The surface this nanobody covers is mostly helical, with a stretch of loop alongside, and it mixes hydrophobic side chains with acidic ones. It belongs to a death-on-curing family toxin from a type II toxin-antitoxin system of Microbacteriaceae. All structures and outcomes here are computed, not measured, and real binding may differ.

Target sequence: MIYHDVDDLLLLASVALGGDAAVRELGLLESAIARPQASYAGEELYPTVPLKAAALMHSIAKNRALVDGNKRLALSALLTFLWMNGFQLTMSNDEAYVFTKQVASGVLDDAEAIAGVMEANIRSRR

Starting nanobody: QVQLVESGGGLVQAGGSLRLSCAASGRIGSNYALGWFRQAPGKERDIVAAIKWSGSFTYYADSVKGRFTISRDNAKNTVYLQMNSLKPEDTAVYYCNAIDLSRGRVKPSESWGQGTQVTVSS

Predicted structure:
């Protein structure tokens, strides 16, 4: 399992947002990258790749560590997390846009709901 | 401070391959990434691919995933872009640039090289 570090998110913010991203609160990025590995009583809260990706995306979209572009960062981090772990999202650009807005607005507001949408739209790329 | 020089462009038929090189004139710190960008006539400059200098993370734009590979040779201070299955829409001037991953504002250097022209004919 391959996880993002903070520098990965900073790189994504630079390149996915056109190179003018401003970080409002770095600690919120650190909080987001820790979430996929969160555990309780020795058990992972997010044991599958879709759940881990969903937890990451949810935290980035809701924590709002950047001044602007948090939705785009959330989607970029999701896509790259899946890619690093041997998967890709099969959504069209329009579907991905709607999906991202649903996460940011709270229509999809927990890791299980987000992962449910992803599982219908994900494939192995290996 | 560090100069980046792009090379390897050329004219190629659709479906062909090219390998671009980005040679750095000085030491690149571990807190940097290098990115390949491209600009077609009348278009804005867009990200193509990026790599952390550590080599631990790479990024690809959707339009090039599966076709392009970014890599680095630390001993030669060089980053490469292997471009396969080229399409006419890949026609552009390609630029290499450094991205400082320091906190605060994260942006590419404002100093851009001459770039290297890639032309893909149908």
């Amino acid at each position: 399992m391959i996880y993002h570090d903070v520098d990965d998110l900073l790189l994504l913010a630079s390149v996915a947002l056109g190179g003018d991203a401003a970080v409002r609160e770095l600690g919120l990025l650190e909080s987001a990258i820790a979430r996929p590995q969160a555990s309780y009583a020795g058990e992972e809260l997010y044991p599958t790749v879709p759940l881990k990706a969903a937890a990451l995306m949810h935290s980035i979209a809701k924590n709002r560590a950047l001044v602007d572009g948090n939705k785009r960062l959330a989607l970029s981090a999701l896509l790259t997390f899946l890619w690093m772990n041997g998967f890709q999202l099969t959504m069209s650009n329009d579907e991905a846009y709607v999906f991202t807005k649903q996460v940011a607005s709270g229509v999809l507001d927990d890791a299980e709901a987000i992962a449910g949408v992803m599982e219908a739209n994900i494939r192995s790329r290996r | 401070q560090v100069q980046l020089v792009e090379s390897g462009g050329g004219l190629v038929q659709a479906g062909g391959s090219l390998r671009l090189s980005c040679a750095a004139s000085g030491r690149i710190g571990s807190n940097y990434a290098l990115g390949w960008f491209r600009q077609a006539p009348g278009k804005e400059r867009d990200i193509v691919a990026a790599i952390k200098w550590s080599g631990s993370f790479t990024y690809y734009a959707d339009s090039v995933k599966g076709r392009f590979t970014i890599s680095r040779d630390n001993a030669k201070n060089t980053v490469y872009l292997q471009m396969n299955s080229l399409k006419p829409e890949d026609t552009a001037v390609y630029y290499c640039n450094a991205i400082d991953l320091s906190r605060g504002r994260v942006k590419p250097s404002e100093s851009w090289g001459q770039g290297t022209q890639v032309t893909v004919s149908s």

Residues are numbered sequentially along each chain, with no antibody scheme. Mutations are always in the binder, and each variant is built on and compared with the incumbent, the best design so far.

Glu110, in CDR3, has no steady contact with the target. Does Glu110→Lys hurt or help binding?

Result: Neither, by prediction, so the starting design stays. Lysine finds no partner either, which probably explains why the charge reversal matters little, although binder Gly104 loses its backbone hydrogen bond to target Val23.

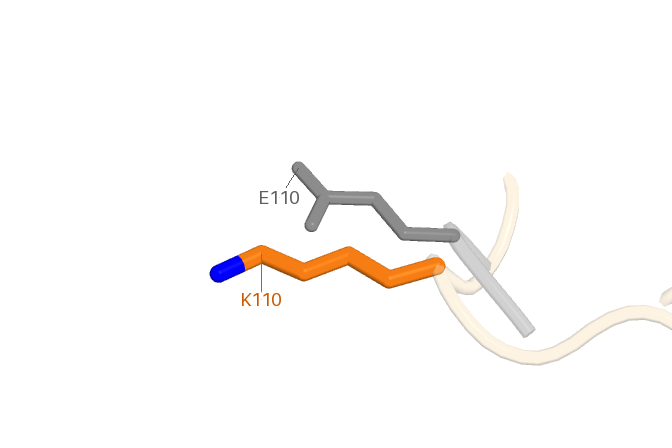
Glu110→Lys, with the old side chain gray, the new one orange, and no target residue (blue in other close-ups) near enough to draw. Each close-up shows one of several predicted models, with close polar atoms joined by dashes; the text counts only contacts that most of the models share.

Lys52, in CDR2, forms salt bridges with target Asp5 and Asp8 and lies against Asp7. Arg105, in CDR3, pairs with target Asp20 and touches Ala22. Suppose Lys52→Arg and Arg105→Tyr are introduced: what happens to binding?

Result: Little change is predicted, and neither is kept. Arg52 bridges all three neighboring aspartates, while Tyr105 gives up the salt bridge and only grazes target Ala21. A gain and a loss may be cancelling.

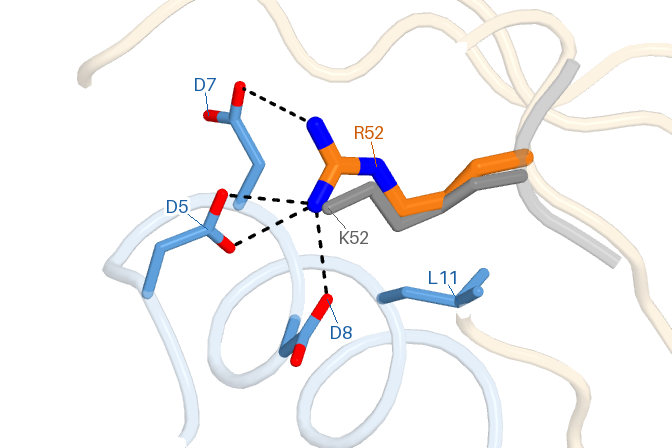
Lys52→Arg beside target Asp5, Asp7, Asp8 and Leu11.

In CDR3, Asp100 has no steady contact, and Gly104 hydrogen-bonds backbone to backbone with target Val23. If the incumbent acquires Asp100→Asn and Gly104→Arg along with Lys52→Arg at the aspartate cluster, which way does binding move?

Result: Upward, by prediction, and all three carry forward. Arg52 again bridges target Asp5, Asp7 and Asp8, Asn100 stays out of contact, and Arg104 keeps the backbone bond. Arginine's broad charged tip and the binder's added positive charge may suit this acidic surface, but no single mutation can be credited.

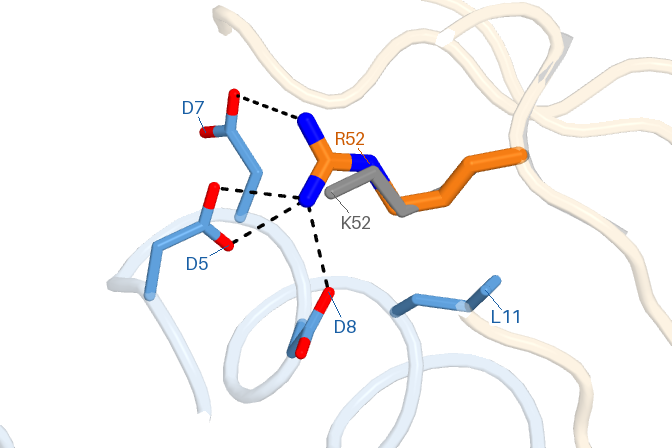
Lys52→Arg with target Asp5, Asp7, Asp8 and Leu11.

Arg105 pairs with target Asp20, and Pro108, also in CDR3, rests on target Gly19. How would Arg105→Tyr and Pro108→Ile change the interaction?

Result: They are predicted to strengthen it, and both join the incumbent. Tyr105 hydrogen-bonds to target Asp20 and lies along Asp20, Ala21 and Ala22. Ile108 keeps the Gly19 contact and adds a backbone hydrogen bond to Asp20, perhaps through the amide hydrogen proline lacks. Binder Lys107 takes over the Asp20 salt bridge, while Val106 leaves target Ser14. Tyrosine's closer fit this time suggests that it depends on the surrounding loop.

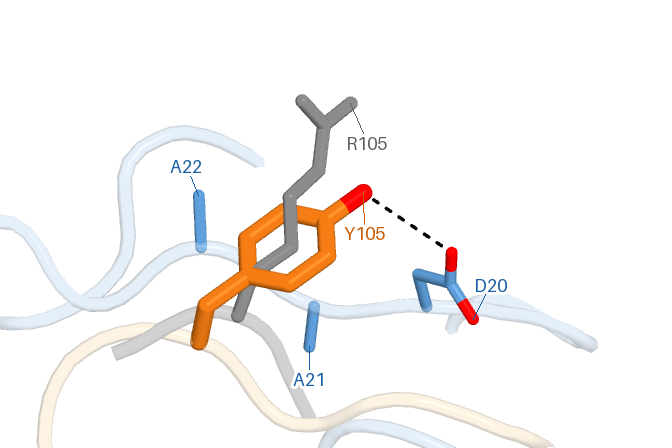
Arg105→Tyr beside target Asp20, Ala21 and Ala22.

Ser102, in CDR3, only brushes target Leu10. With Ser102→Asp, is the complex more or less stable?

Result: More stable, in the prediction, so Asp102 is kept. It too just brushes Leu10, and binder Tyr59 loses contact with target Leu12. The contacts do not explain the gain.

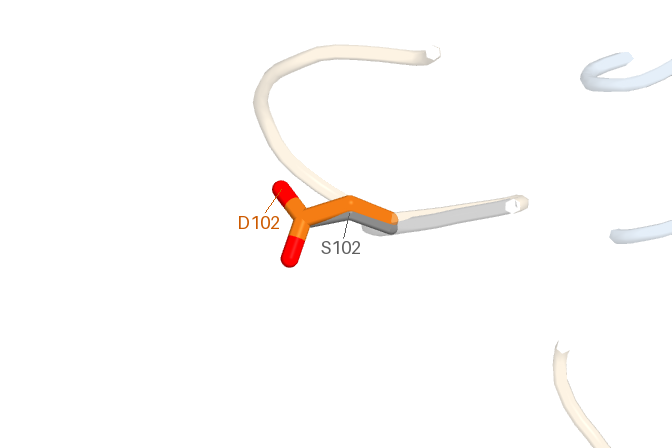
Ser102→Asp, with no target residue near enough to draw.

Tyr59, in CDR2, rests on target Val15, while Tyr105 and Ile108 hold the target loop from Gly19 to Ala22. Do Tyr59→Phe, Tyr105→Asn and Ile108→His hurt or help?

Result: They hurt predicted binding badly, and the incumbent stands. Phe59 touches target Leu12 and Val15, and His108 adds a hydrogen bond to Ser14, but Asn105 loses the Asp20 bond and scarcely reaches Ala21 and Ala22. The missing ring at 105 is a plausible cause, though it is not isolated.

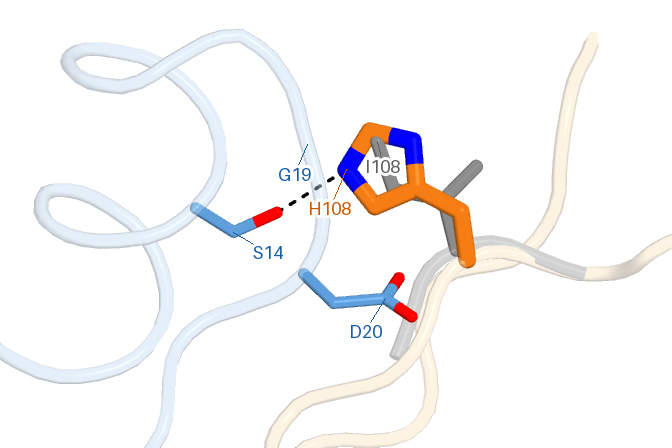
Ile108→His with target Ser14, Gly19 and Asp20.

Suppose Tyr59→Arg alone replaces the ring resting on target Val15. What happens to binding?

Result: It is expected to weaken greatly, and the variant is dropped. No reliable bound arrangement emerges. A flexible, charged side chain is probably a poor cover for this hydrophobic spot.

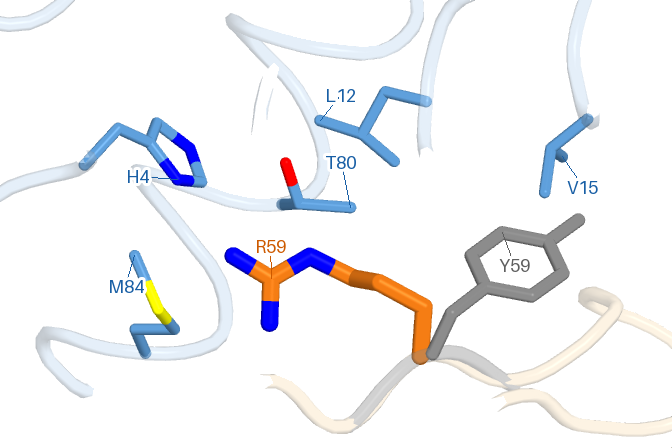
Tyr59→Arg, overlaid on the earlier pose, near target His4, Leu12, Val15, Thr80 and Met84.

Phe57, in CDR2, nestles among target His4, Asp8, Leu11, Leu12, Thr80 and Met84. Arg52 bridges the aspartate cluster, and Tyr105 lies on the target loop. With Arg52→Lys, Phe57→Arg and Tyr105→Lys, which way does binding move?

Result: Sharply downward, by prediction, so none is kept. Lys52 lets go of target Asp7. Arg57 pairs with Asp8, bonds to the Tyr3 backbone and still touches Met84, but leaves both leucines. Lys105 pairs with Asp20 and leaves both alanines. New salt bridges apparently cannot replace the lost packing.

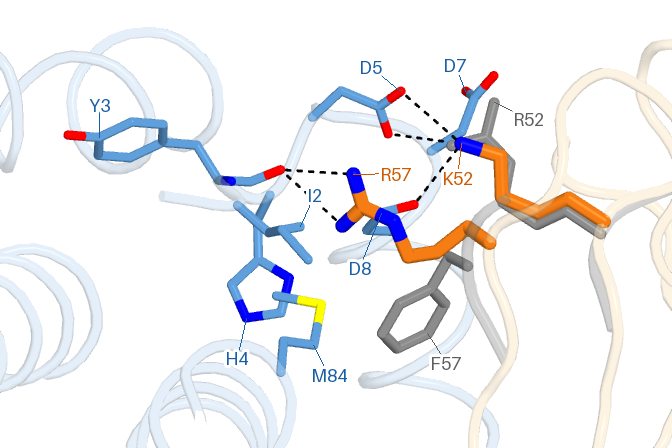
Phe57→Arg and Arg52→Lys with target Ile2, Tyr3, His4, Asp5, Asp7, Asp8 and Met84.

Leu101, in CDR3, sits against target Leu10 and Leu11, Arg104 bonds to the Val23 backbone, and Tyr105 bonds to Asp20. How would Leu101→Ile, Arg104→Tyr and Tyr105→Glu change the interaction?

Result: They are predicted to weaken it severely, leaving the incumbent in place. Ile101 trades target Leu11 for Asp7, and Tyr104 keeps the backbone bond while adding Leu26. Glu105 puts a negative charge beside target Asp20, and that repulsion may contribute, along with the changed packing.

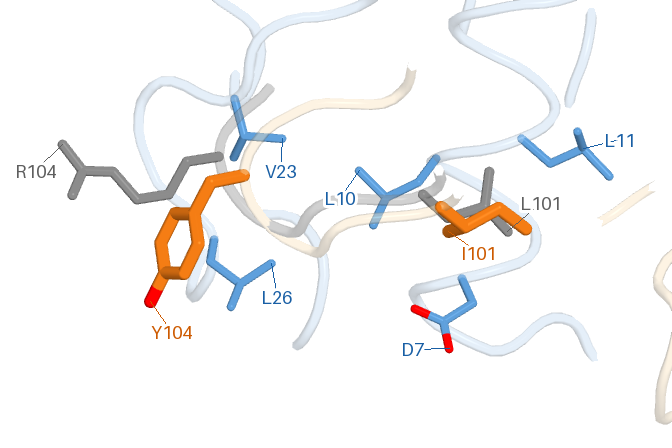
Arg104→Tyr and Leu101→Ile with target Asp7, Leu10, Leu11, Val23 and Leu26.

Val106, in CDR3, touches target Leu10 and Ala21 and hydrogen-bonds backbone to backbone with Ala21. With Val106→Gln, is the complex more or less stable?

Result: Far less stable, by prediction, and valine stays. The binder can no longer be placed with confidence. A compact hydrophobic side chain probably fits here and lets the backbones meet, whereas glutamine is longer and polar.

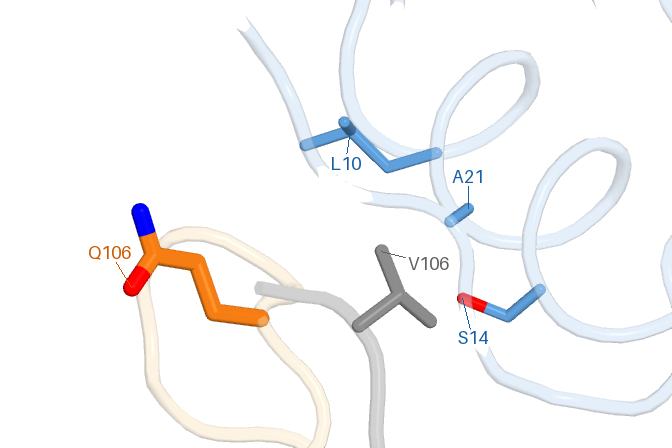
Val106→Gln beside target Leu10, Ser14 and Ala21.

Does Tyr59→Asn, at the contact with target Val15, hurt or help?

Result: It is predicted to hurt greatly and is discarded. No convincing complex forms in the model. With both a long charged replacement and a short polar one faring poorly, the ring's nonpolar surface probably matters.

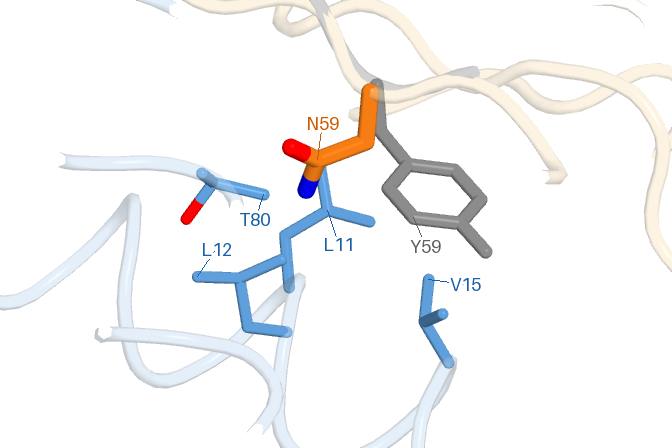
Tyr59→Asn, overlaid on the earlier pose, near target Leu11, Leu12, Val15 and Thr80.

Arg103, in CDR3, lies against target Val6 and Leu26 and pairs with Asp7. Leu101 and Val106 both touch target Leu10. Suppose Leu101→Tyr, Arg103→Pro and Val106→Trp are introduced: what happens to binding?

Result: It is expected to fall steeply, so the incumbent holds. The variant has no dependable pose. Two large rings may crowd Leu10, while proline cannot form the salt bridge and may distort CDR3.

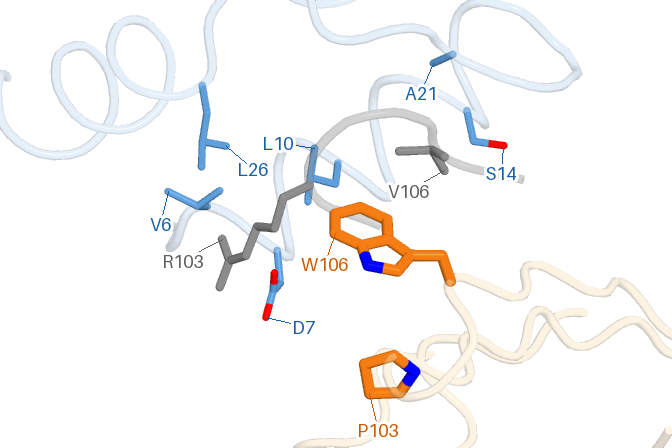
Val106→Trp and Arg103→Pro, overlaid on the earlier pose, with target Val6, Asp7, Leu10, Ser14, Ala21 and Leu26.

Arg104 and Val106 make the backbone bonds to target Val23 and Ala21. If the incumbent acquires Arg104→Ile and Val106→Glu, which way does binding move?

Result: Far downward, in the prediction, and neither is kept. The binder shifts and both bonds vanish. Ile104 touches target Leu10, Glu106 has no steady contact, and binder Arg103 loses its salt bridge. A charge at 106 likely suits this nonpolar site poorly, as glutamine does.

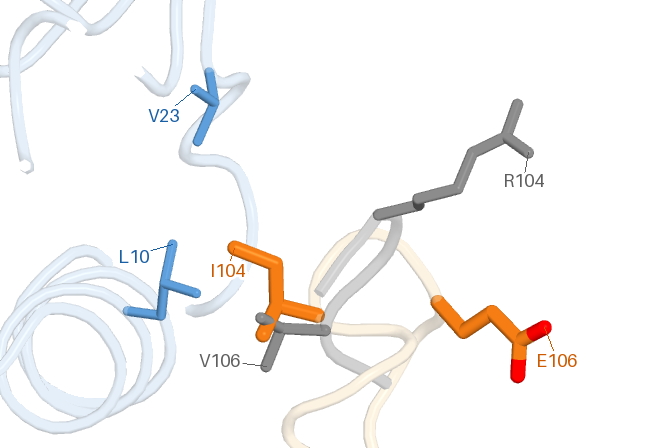
Arg104→Ile and Val106→Glu, with the old binder overlaid on the new pose, near target Leu10 and Val23.

Arg52 and Arg103 both pair with target Asp7, and Ile108 contacts target Gly19 and Asp20. How would Arg52→Gln, Arg103→Ile and Ile108→Gln change the interaction?

Result: They are predicted to weaken it drastically and are set aside. The binder's placement becomes uncertain. Removing both positive partners of the aspartate cluster is a plausible cause, though Gln108 may share the blame.

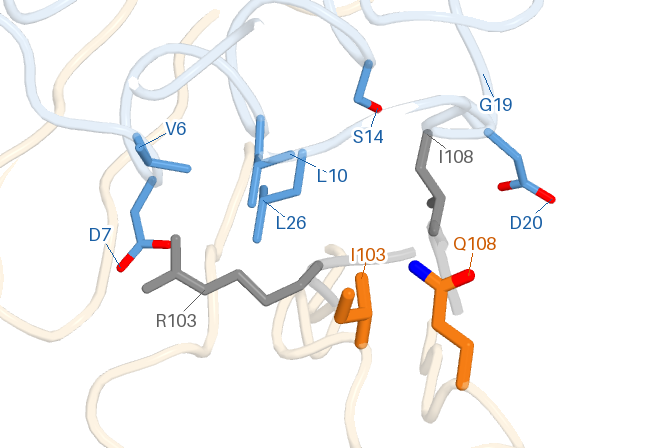
Arg103→Ile and Ile108→Gln, overlaid on the earlier pose, with target Val6, Asp7, Leu10, Ser14, Gly19, Asp20 and Leu26.

Ala50, in CDR2, touches target Leu11, Arg103 pairs with Asp7, and Tyr105 bonds to Asp20. With Ala50→Gly, Arg103→Trp and Tyr105→Leu, is the complex more or less stable?

Result: Much less stable, by prediction, and the incumbent remains. No trustworthy pose is found. The mutations remove a methyl group, a charge and a hydroxyl, any of which could matter.

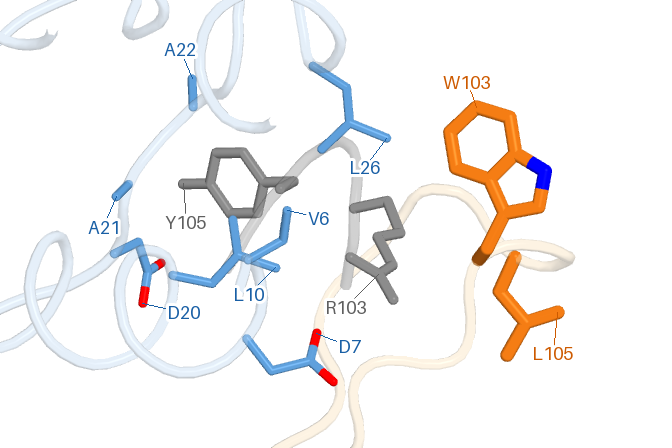
Arg103→Trp and Tyr105→Leu, overlaid on the earlier pose, with target Val6, Asp7, Leu10, Asp20, Ala21, Ala22 and Leu26.

Leu101 covers target Leu10 and Leu11, and Asp102 grazes Leu10. Do Leu101→Ile and Asp102→Pro hurt or help?

Result: They hurt predicted binding and are not adopted. The binder docks elsewhere, with Ile101 on target Leu108 and Ala113, and Pro102 on target Ala113, Gly116 and Val117. A branched residue followed by proline may reshape CDR3 away from its original fit.

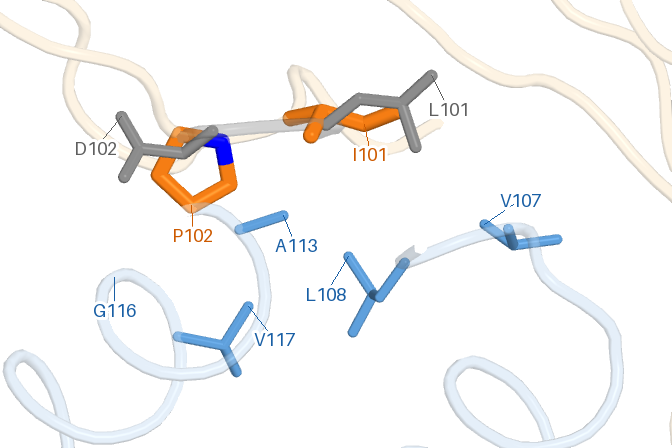
Leu101→Ile and Asp102→Pro, with the old binder overlaid on the new pose, near target Val107, Leu108, Ala113, Gly116 and Val117.

Arg104 hydrogen-bonds to the backbone of target Val23. Suppose Arg104→Gln is introduced: what happens to binding?

Result: Little change is predicted, and arginine stays. Glutamine keeps the same bond, which suggests that the backbone does the work here and the positive charge is dispensable.

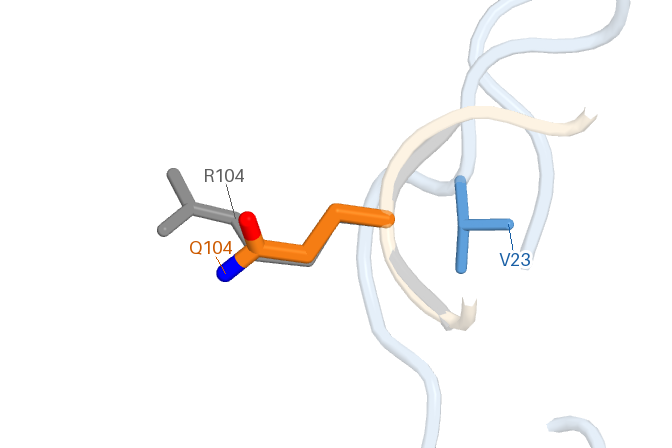
Arg104→Gln beside target Val23.

Phe57 fills the hollow by target Leu11, Leu12 and Met84, Arg103 pairs with Asp7, and Val106 touches Leu10 and Ala21. With Phe57→Leu, Arg103→Ile and Val106→Ala, which way does binding move?

Result: Steeply downward, by prediction, so none is kept. The model cannot settle on a complex. Shrinking two hydrophobic contacts while removing a salt bridge probably leaves too little grip, though their shares cannot be separated.

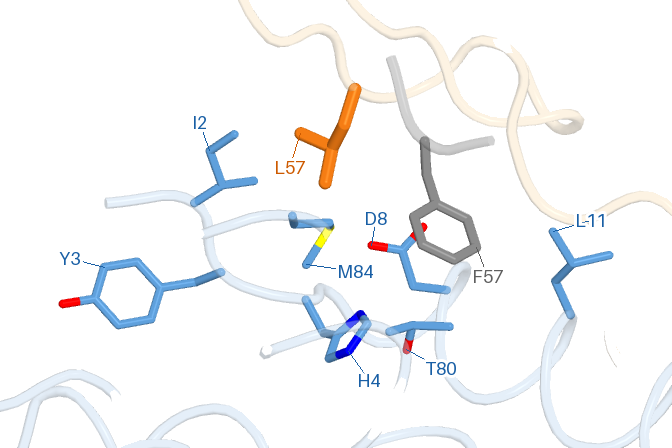
Phe57→Leu, with target Ile2, Tyr3, His4, Asp8, Leu11, Thr80 and Met84.

The best design overall carries Lys52→Arg, Asp100→Asn, Ser102→Asp, Gly104→Arg, Arg105→Tyr and Pro108→Ile. It is predicted to bind far better than the start, with a confidently modelled interface.

Final nanobody: QVQLVESGGGLVQAGGSLRLSCAASGRIGSNYALGWFRQAPGKERDIVAAIRWSGSFTYYADSVKGRFTISRDNAKNTVYLQMNSLKPEDTAVYYCNAINLDRRYVKISESWGQGTQVTVSS

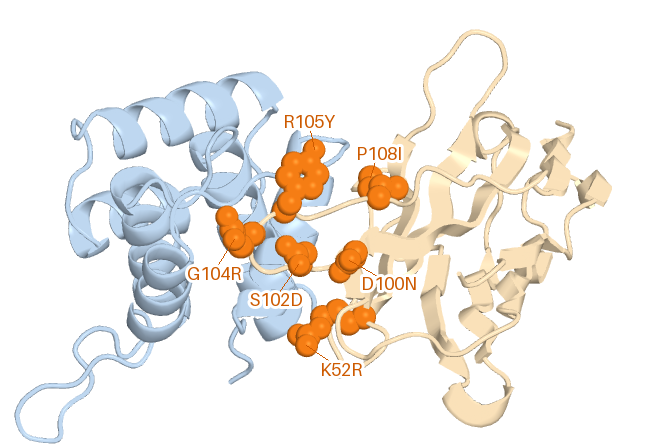
The final complex, with the target pale blue, the binder pale orange, and side chains that differ from the start as orange spheres.

What does this target want from a binder? The predictions favor nonpolar cover for its helical face: binder Phe57 in the hollow, Tyr59 on target Val15, and Ala33, Ala50, Leu101 and a compact Val106 around target Leu10 and Leu11. They favor positive partners for its aspartates, with binder Arg52 and Arg103 at the Asp5, Asp7 and Asp8 cluster and Lys107 at Asp20. Along the target loop, they favor binder Tyr105 with Ile108, and backbone hydrogen bonds from positions 104, 106 and 108. Asp102 is favored for reasons the contacts leave unclear, while positions 104 and 110 tolerate some change.

The clearest things to avoid are polar or charged replacements for the ring at 59 and a long polar side chain at 106. Less certainly, because these come only in combination, the predictions disfavor losing the rings at 57 and 105, removing Arg103, putting proline at 102 or 103, and placing a negative charge beside target Asp20.